Engineer: The target is a thermonuclease family protein from Enterobacteriaceae.

Target sequence: MRVRLYGIDAPESKQAWGQKSKQALSTAVAGKTVKVVNHGPDVYGRELGTIWLDGYDINASMVDSGLAWVYRFQDEAVVPSYIKFDTGAKNASIGLWSDKSPIPPWEWRQINKKTEKPEKKTPRPNW

Starting nanobody sequence: QVQLQESGGGLVQAGGSLRLSCTTSGFALIFSRLSWFRQAPGEEREFVGAIAPLFGVTYYADSVKGRFTISRDNAKNTFYLQMNSLKTEDTAVYYCAADVLPRPGVEDYDYWGQGTQVTVSS

Backbone model:
Amino acid sequence: MRVRLYGIDAPESKQAWGQKSKQALSTAVAGKTVKVVNHGPDVYGRELGTIWLDGYDINASMVDSGLAWVYRFQDEAVVPSYIKFDTGAKNASIGLWSDKSPIPPWEWRQINKKTEKPEKKTPRPNW
Amino acid sequence: QVQLQESGGGLVQAGGSLRLSCTTSGFALIFSRLSWFRQAPGEEREFVGAIAPLFGVTYYADSVKGRFTISRDNAKNTFYLQMNSLKTEDTAVYYCAADVLPRPGVEDYDYWGQGTQVTVSS
């Protein structure tokens, strides 16, 4: 799947719960026909989509199961209807919320970006 | 029509094990939150545990964590409560319940079984 999940932010693959969330999604959709509603590219050119399986919103279901966070832009949920699933999962300590101090993926990415600074090897014109 | 039916209750000695079943019909098991509750005489109904829709993430009340396990078999339209290391305070009527996700033309509501008695003797 090359589509990023619209409205949610799943833990990174090296982050706590990252592999569990990826495996859960892969298992749920394996061998099944899904419908992907495309929301266009994000600011980095990555396609954003909502995955539907048999009329059920998979993106919402990941939040409901404690497998992803609600994605917010400028402090507002991009899909406001996902907030209730986020609140419910937190209150019931479901999935990632069973950890006492879960680190949000956006915070985890900032911490880890400092160690993965890109290197440029290609000569550039002097301008 | 949605139906839930518990089975597997009975008398068991403390320290023993028992497996409850909830056989369902009228809804897609995999897309529902499936829960177990219990009620002892004179007490309010207590949440025991649940399995989340689709992905199967389970969660439990602190009083049963590590002793009870919820599972489902989507092909048999049945979900289970495996109870190990039973204590006398686990004595109650056990209910299965389903929280069926909304569909066009169907309103959200909870569905309940009729209950099965579990009695743990010392």

Analyst: All the structures and binding outcomes here are computed predictions, not measurements.

Engineer: Numbering sequentially along each chain, the first variant has histidine in place of the binder's Arg33, a CDR1 residue that forms a salt bridge with target Asp64. What happens?

Analyst: Predicted binding is about the same, so the starting design remains the incumbent. His33 hydrogen-bonds to Asp64 and rests against it, which may compensate for the salt bridge. Binder Leu54 loses contact with target Ile58.

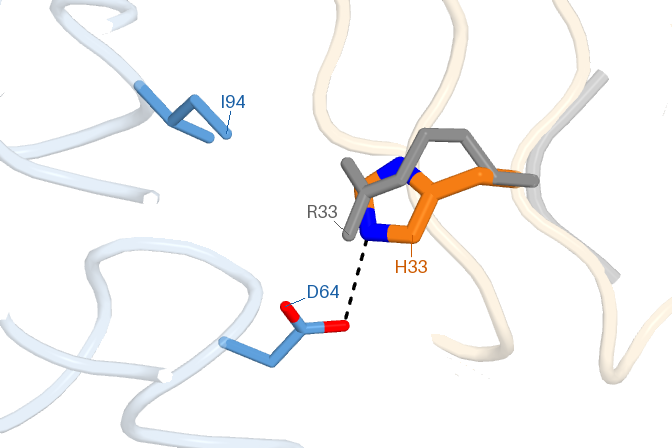
Histidine (orange) in place of Arg33 (gray), with target Asp64 and Ile94 in blue. Dashes in these pictures mark polar contacts in a single prediction; the discussion ignores those that don't recur across predictions.

Engineer: What about phenylalanine in place of Tyr59, which sits in CDR2 against target Ile94?

Analyst: That is predicted to weaken binding, and no reliable pose emerges. The swap removes only a hydroxyl, so that group may supply a useful polar interaction.

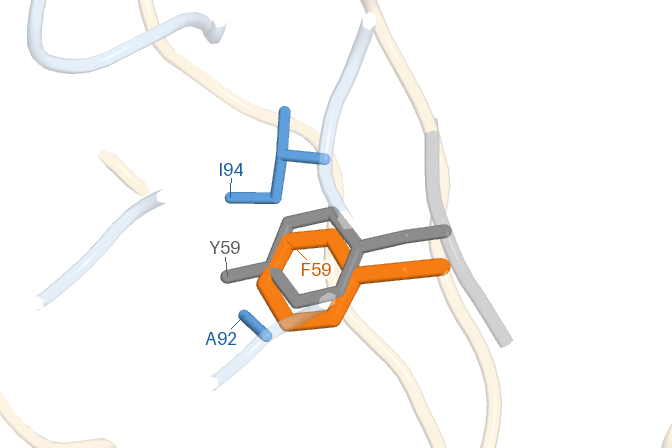
Phenylalanine in place of Tyr59, with target Ala92 and Ile94.

Engineer: In CDR1, Phe31 lies against target Asp54 and Tyr56. How does aspartate in its place fare?

Analyst: It comes out far behind in the prediction, with no dependable placement on the target. Losing the ring probably costs packing, and the new negative charge could repel Asp54.

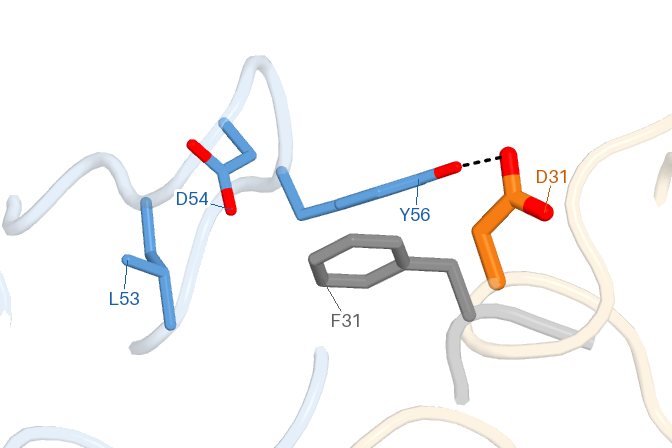
Aspartate in place of Phe31, with target Leu53, Asp54 and Tyr56.

Engineer: And lysine in place of Arg103, a CDR3 residue that only grazes target Tyr56?

Analyst: The swap is expected to enhance affinity, and this variant becomes the incumbent. Lys103 makes no consistent target contact in this model, so the contacts don't explain the gain.

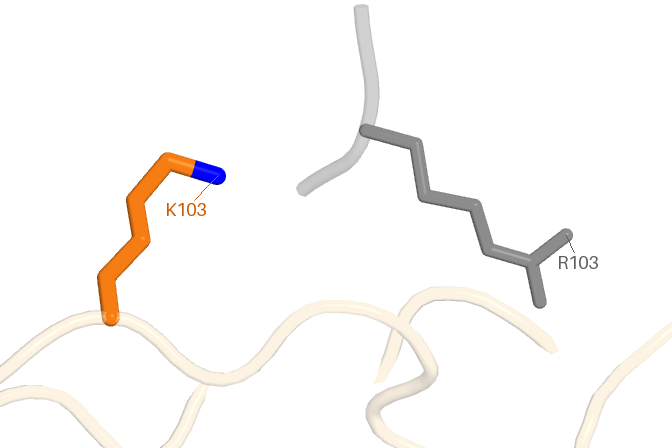
Lysine in place of Arg103, with the old binder laid onto the new pose.

Engineer: Next come arginine in place of Leu54 in CDR2 and alanine in place of Gly105 in CDR3. The leucine touches target Ala28 and Ile58, while the glycine shares a backbone hydrogen bond with target Lys84.

Analyst: Together they are predicted to destabilize the complex greatly, leaving its arrangement uncertain. Arginine may suit that nonpolar patch poorly, or alanine may strain the loop, but their effects can't be separated.

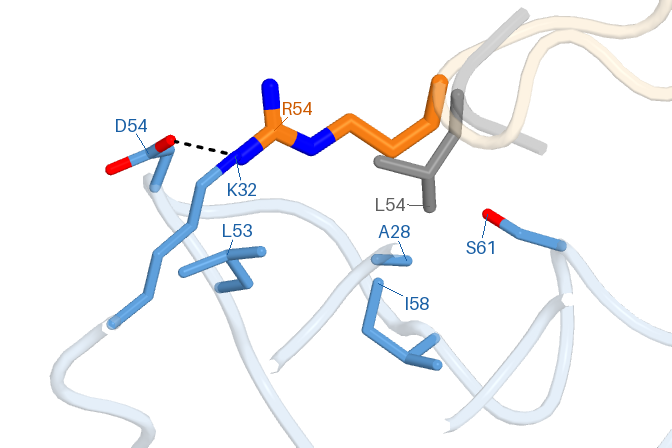
Arginine in place of Leu54, with nearby target residues including Ala28 and Ile58.

Engineer: What does arginine in place of Val100 do? That CDR3 valine has no stable contact with the target.

Analyst: It is predicted to boost binding substantially, and Arg100 joins Lys103 in the incumbent. The arginine only brushes target Tyr56, but binder Leu101 now meets target Tyr56 and Ser61, and binder Pro102 meets target Phe85. Binder Val57 loses target Ile94, and binder Pro104 leaves Phe85. The benefit may be indirect, through a better-seated CDR3.

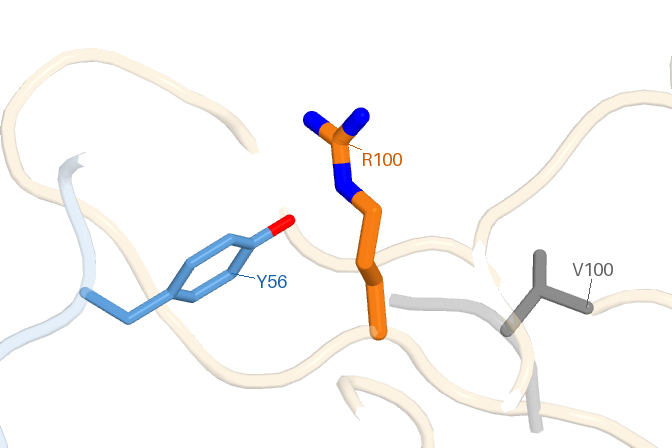
Arginine in place of Val100, with target Tyr56.

Engineer: So CDR3 has Leu101 on target Tyr56 and Ser61, and Pro102 on target Phe85. What about tyrosine in place of Leu101 with methionine in place of Pro102?

Analyst: The prediction is roughly level, and the incumbent stays. Met102 contacts target Ala60, Ser61 and Phe85, while Tyr101 finds no steady partner. Binder Lys103 loses target Gly55 and Tyr56, and binder Pro104 trades target Trp52 for Lys84. The gains and losses plausibly cancel.

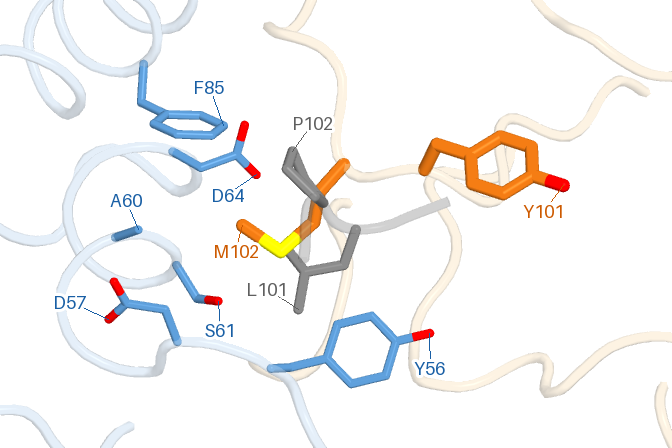
Tyrosine in place of Leu101 and methionine in place of Pro102, with target residues including Tyr56, Ser61 and Phe85.

Engineer: Phe55 in CDR2 nestles among target Ala24, Ala28, Ser61, Met62 and Leu67. Suppose leucine takes its place.

Analyst: That is expected to reduce affinity sharply. Leu55 keeps only Ala24 and Leu67, and binder Leu54 loses target Ala28. Leucine is hydrophobic too, but it seems too small to span this largely helical, nonpolar site.

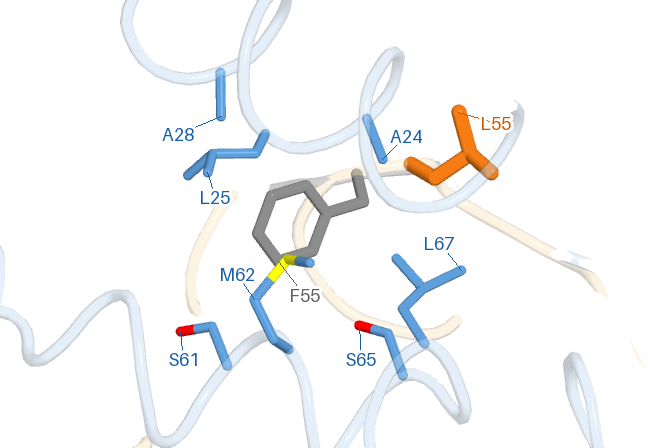
Leucine in place of Phe55, with target residues including Ala24, Ala28, Met62 and Leu67.

Engineer: Then take tryptophan in place of Phe55 at that same site, along with phenylalanine in place of Leu101, the CDR3 residue on target Tyr56 and Ser61.

Analyst: This variant falls far behind in the prediction and yields no trustworthy pose. Tryptophan may be too bulky for the site, although the ring at binder position 101 could also be responsible.

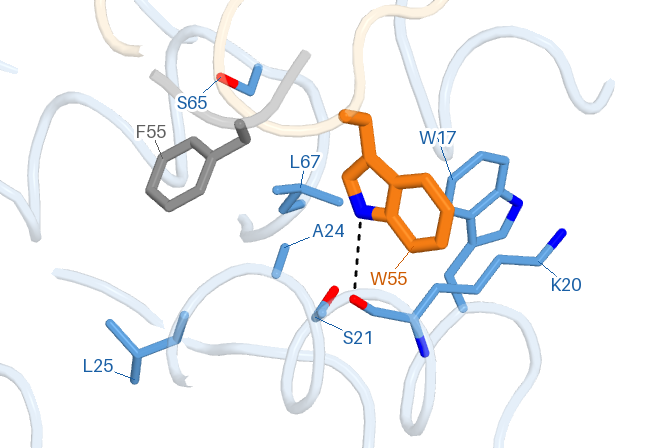
Tryptophan in place of Phe55, with target residues including Trp17, Ala24 and Leu67.

Engineer: How about arginine in place of Asp99, a CDR3 residue with no persistent target contact?

Analyst: Expected affinity hardly moves, so the swap isn't kept. Arg99 has no regular partner either, which may be why reversing the charge matters little. Binder Leu101 loses target Ser61.

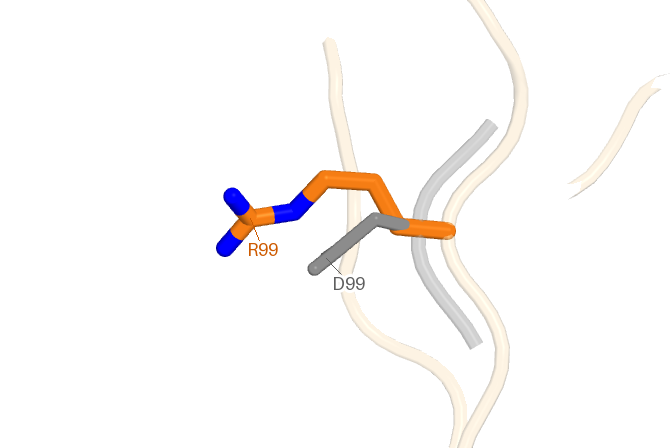
Arginine in place of the binder's Asp99.

Engineer: In the incumbent, Val57 of CDR2 leans on target Ser65 and Leu67. What follows from serine in its place?

Analyst: It is predicted to diminish binding severely. Ser57 only skims target Ser65 and Ile94, though binder Phe55 gains contact with Ser65. A small polar side chain probably can't provide valine's packing or its support for the loop.

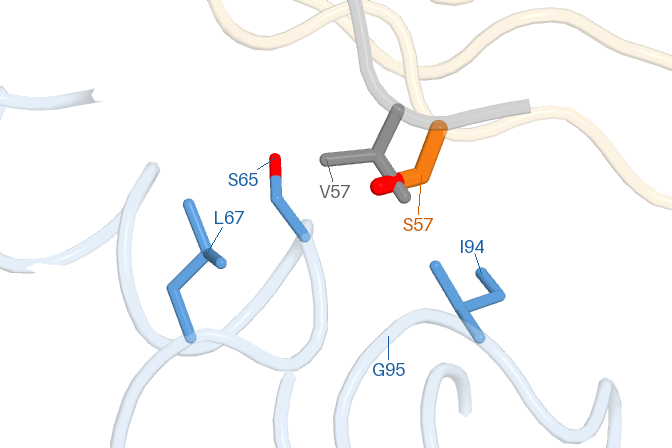
Serine in place of Val57, with target Ser65, Leu67, Ile94 and Gly95.

Engineer: And valine in place of Pro104, where CDR3 meets target Trp52?

Analyst: The prediction puts it far behind the incumbent. Val104 still touches Trp52, while binder Leu101 loses target Ser61. That same loss is tolerated with Arg99, so the contacts explain little. Proline's constrained backbone may help hold the loop in shape.

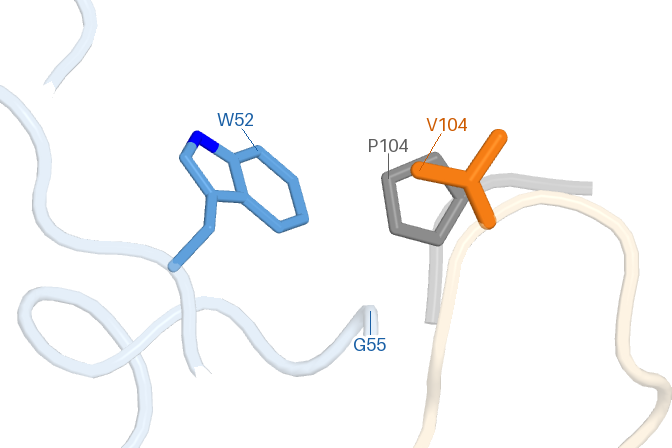
Valine in place of Pro104, with target Trp52 and Gly55.

Engineer: Now consider valine in place of Ala52 in CDR2, together with arginine in place of Asp99 in CDR3. The alanine just reaches target Ser65, and the aspartate has no steady target partner.

Analyst: The pair is predicted to strengthen binding, and both swaps enter the incumbent. Val52 still only grazes Ser65, but Arg99 now forms a salt bridge with target Asp64. Binder Arg33 adds a hydrogen bond to the Asp64 backbone, and both Arg33 and framework Phe47 reach target Ile94. Binder Val57 loosens from target Ser65 and Leu67, and binder Tyr59 leaves target Ala92. Since Arg99 alone makes little difference, valine appears to matter, perhaps by adjusting how the binder sits. Whether it needs Arg99 is unresolved.

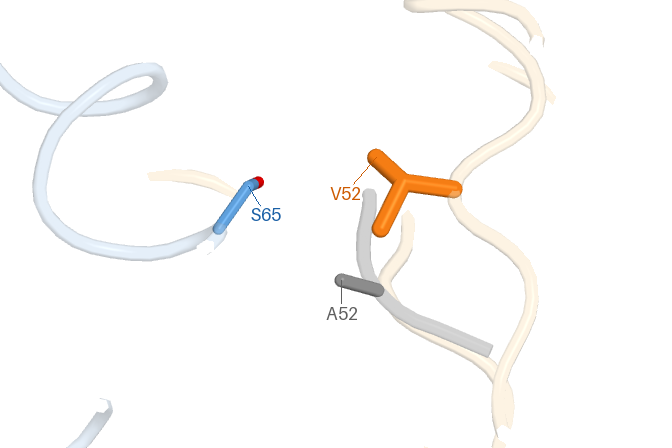
Valine in place of Ala52, with target Ser65.

Engineer: Binder Lys103 now rests on target Gly55 and Tyr56. What if arginine returns in its place?

Analyst: It is essentially a tie in the prediction, so lysine stays. Arg103 touches only Tyr56, and binder Arg99 loses its salt bridge to target Asp64. Lysine's earlier advantage seems to depend on the surrounding sequence.

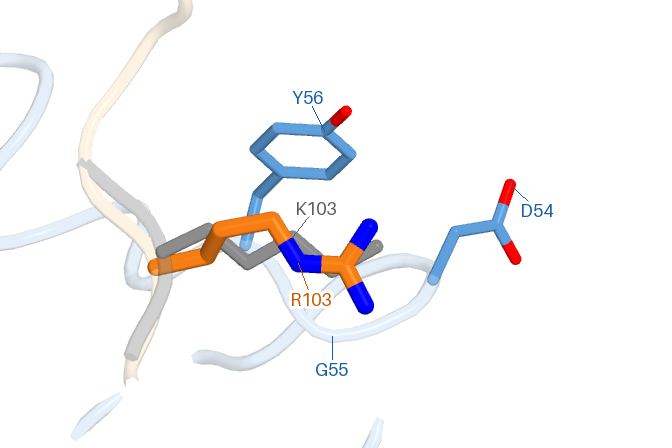
Arginine in place of Lys103, with target Asp54, Gly55 and Tyr56.

Engineer: Another variant has methionine in place of the binder's Phe55 and arginine in place of its Pro102. On the target, the phenylalanine now contacts Ala24, Ala28, Ile58, Ser61, Met62, Ser65 and Leu67. The proline touches Ala60, Ser61, Asp64 and Phe85, with a backbone hydrogen bond to Asp57.

Analyst: These swaps are predicted to weaken binding greatly, and the pose shifts. Met55 keeps the ring's partners and adds target Leu25, but Arg102 merely brushes target Tyr56. Binder Phe31 loses target Leu53, and binder Arg33 loses target Ile94 and its bond to the Asp64 backbone. Binder Val52 and Val57 gain target Ile94 and Leu67, respectively. Losing proline's close fit is a plausible cause, though neither swap is isolated.

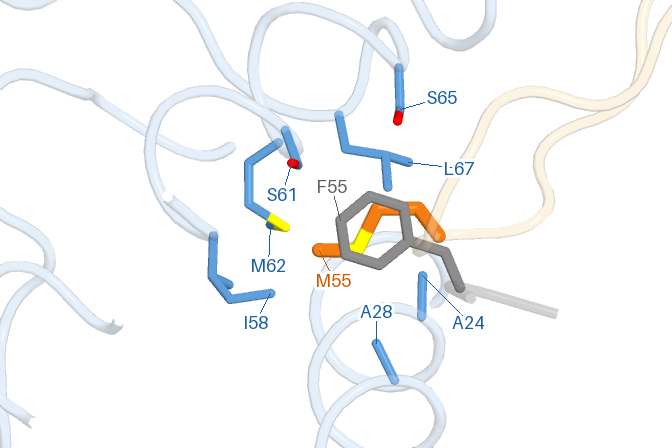
Methionine in place of Phe55, with target residues including Ala24, Ile58, Met62 and Leu67.

Engineer: What about leucine in place of Ala50 and threonine in place of Val57, both in CDR2? The alanine has no consistent target contact, and the valine now only skims target Ala24 and Leu67.

Analyst: They are expected to reduce affinity. Leu50 reaches target Ile94 while binder Phe47 loses it, and Thr57 keeps valine's faint contacts. Leucine may displace the ring, or threonine's polarity may be unfavorable, as serine's seems to be.

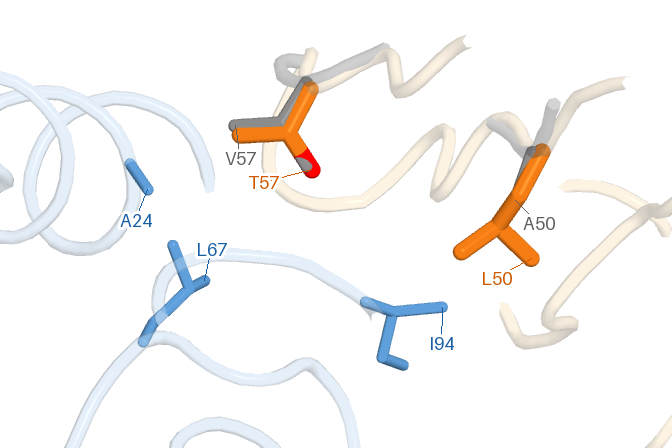
Leucine in place of Ala50 and threonine in place of Val57, with target Ala24, Leu67 and Ile94.

Engineer: And asparagine in place of Gly56, a CDR2 residue in light contact with target Thr27?

Analyst: Predicted binding is little changed, and the incumbent stands. Asn56 touches Thr27 just as lightly, suggesting there is room at this edge. The salt bridge between binder Arg99 and target Asp64 again disappears without an evident cost.

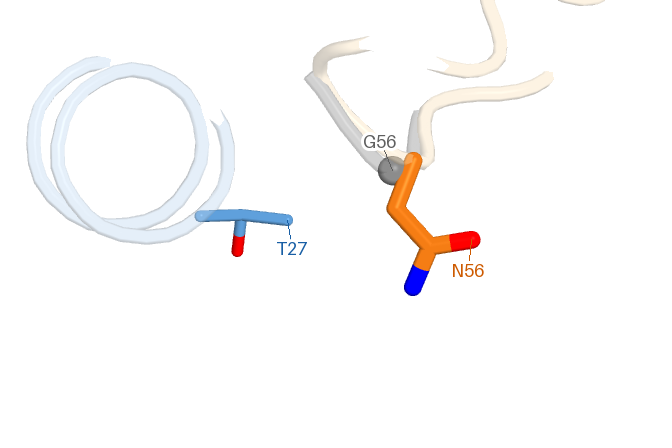
Asparagine in place of Gly56, with target Thr27.

Engineer: Which design is best overall?

Analyst: The one with valine in place of Ala52, arginine in place of both Asp99 and Val100, and lysine in place of Arg103. It comes out far ahead of the start in the prediction, with a confidently modelled interface.

Its sequence is: QVQLQESGGGLVQAGGSLRLSCTTSGFALIFSRLSWFRQAPGEEREFVGAIVPLFGVTYYADSVKGRFTISRDNAKNTFYLQMNSLKTEDTAVYYCAARRLPKPGVEDYDYWGQGTQVTVSS

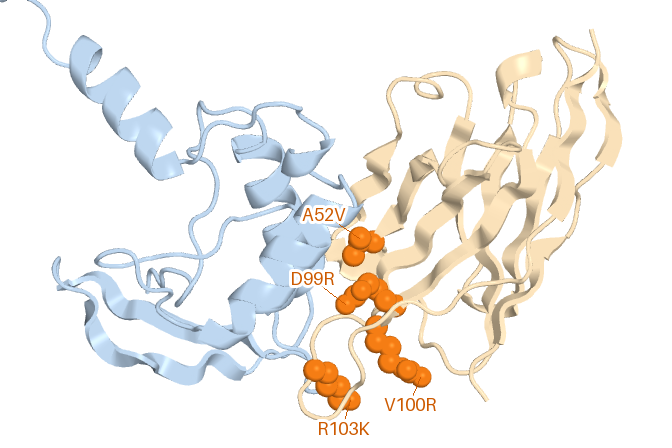
The whole final complex, with the target pale blue, the binder pale orange and the side chains that differ from the start as orange spheres.

Engineer: So what does this target want from a binder?

Analyst: The predictions favor well-fitted aromatic rings: binder Phe55 against the helical surface around target Ala24, Ala28 and Met62, binder Phe31 on target Leu53, Asp54 and Tyr56, and binder Tyr59 beside target Ile94. That tyrosine also hydrogen-bonds to the backbone of target Ser65 in the final model.

In CDR3, they favor Arg100, apparently for seating the loop, with Pro102 against target Ala60 and Phe85 and Pro104 on target Trp52, although methionine at 102 is tolerated alongside Tyr101. Binder Asp108 pairs with target Lys84, but no variant tests it. Target Asp64 takes a polar partner at binder position 33, either arginine or histidine, while its salt bridge to binder Arg99 looks dispensable. Valine is favored at binder position 57 and, at least alongside Arg99, at 52.

On the binder, the predictions argue against aspartate at 31, leucine at 55, serine at 57, phenylalanine at 59 and valine at 104. Leucine at 50, arginine at 54 or 102, and tryptophan or methionine at 55 also look risky, though that evidence comes only from paired swaps.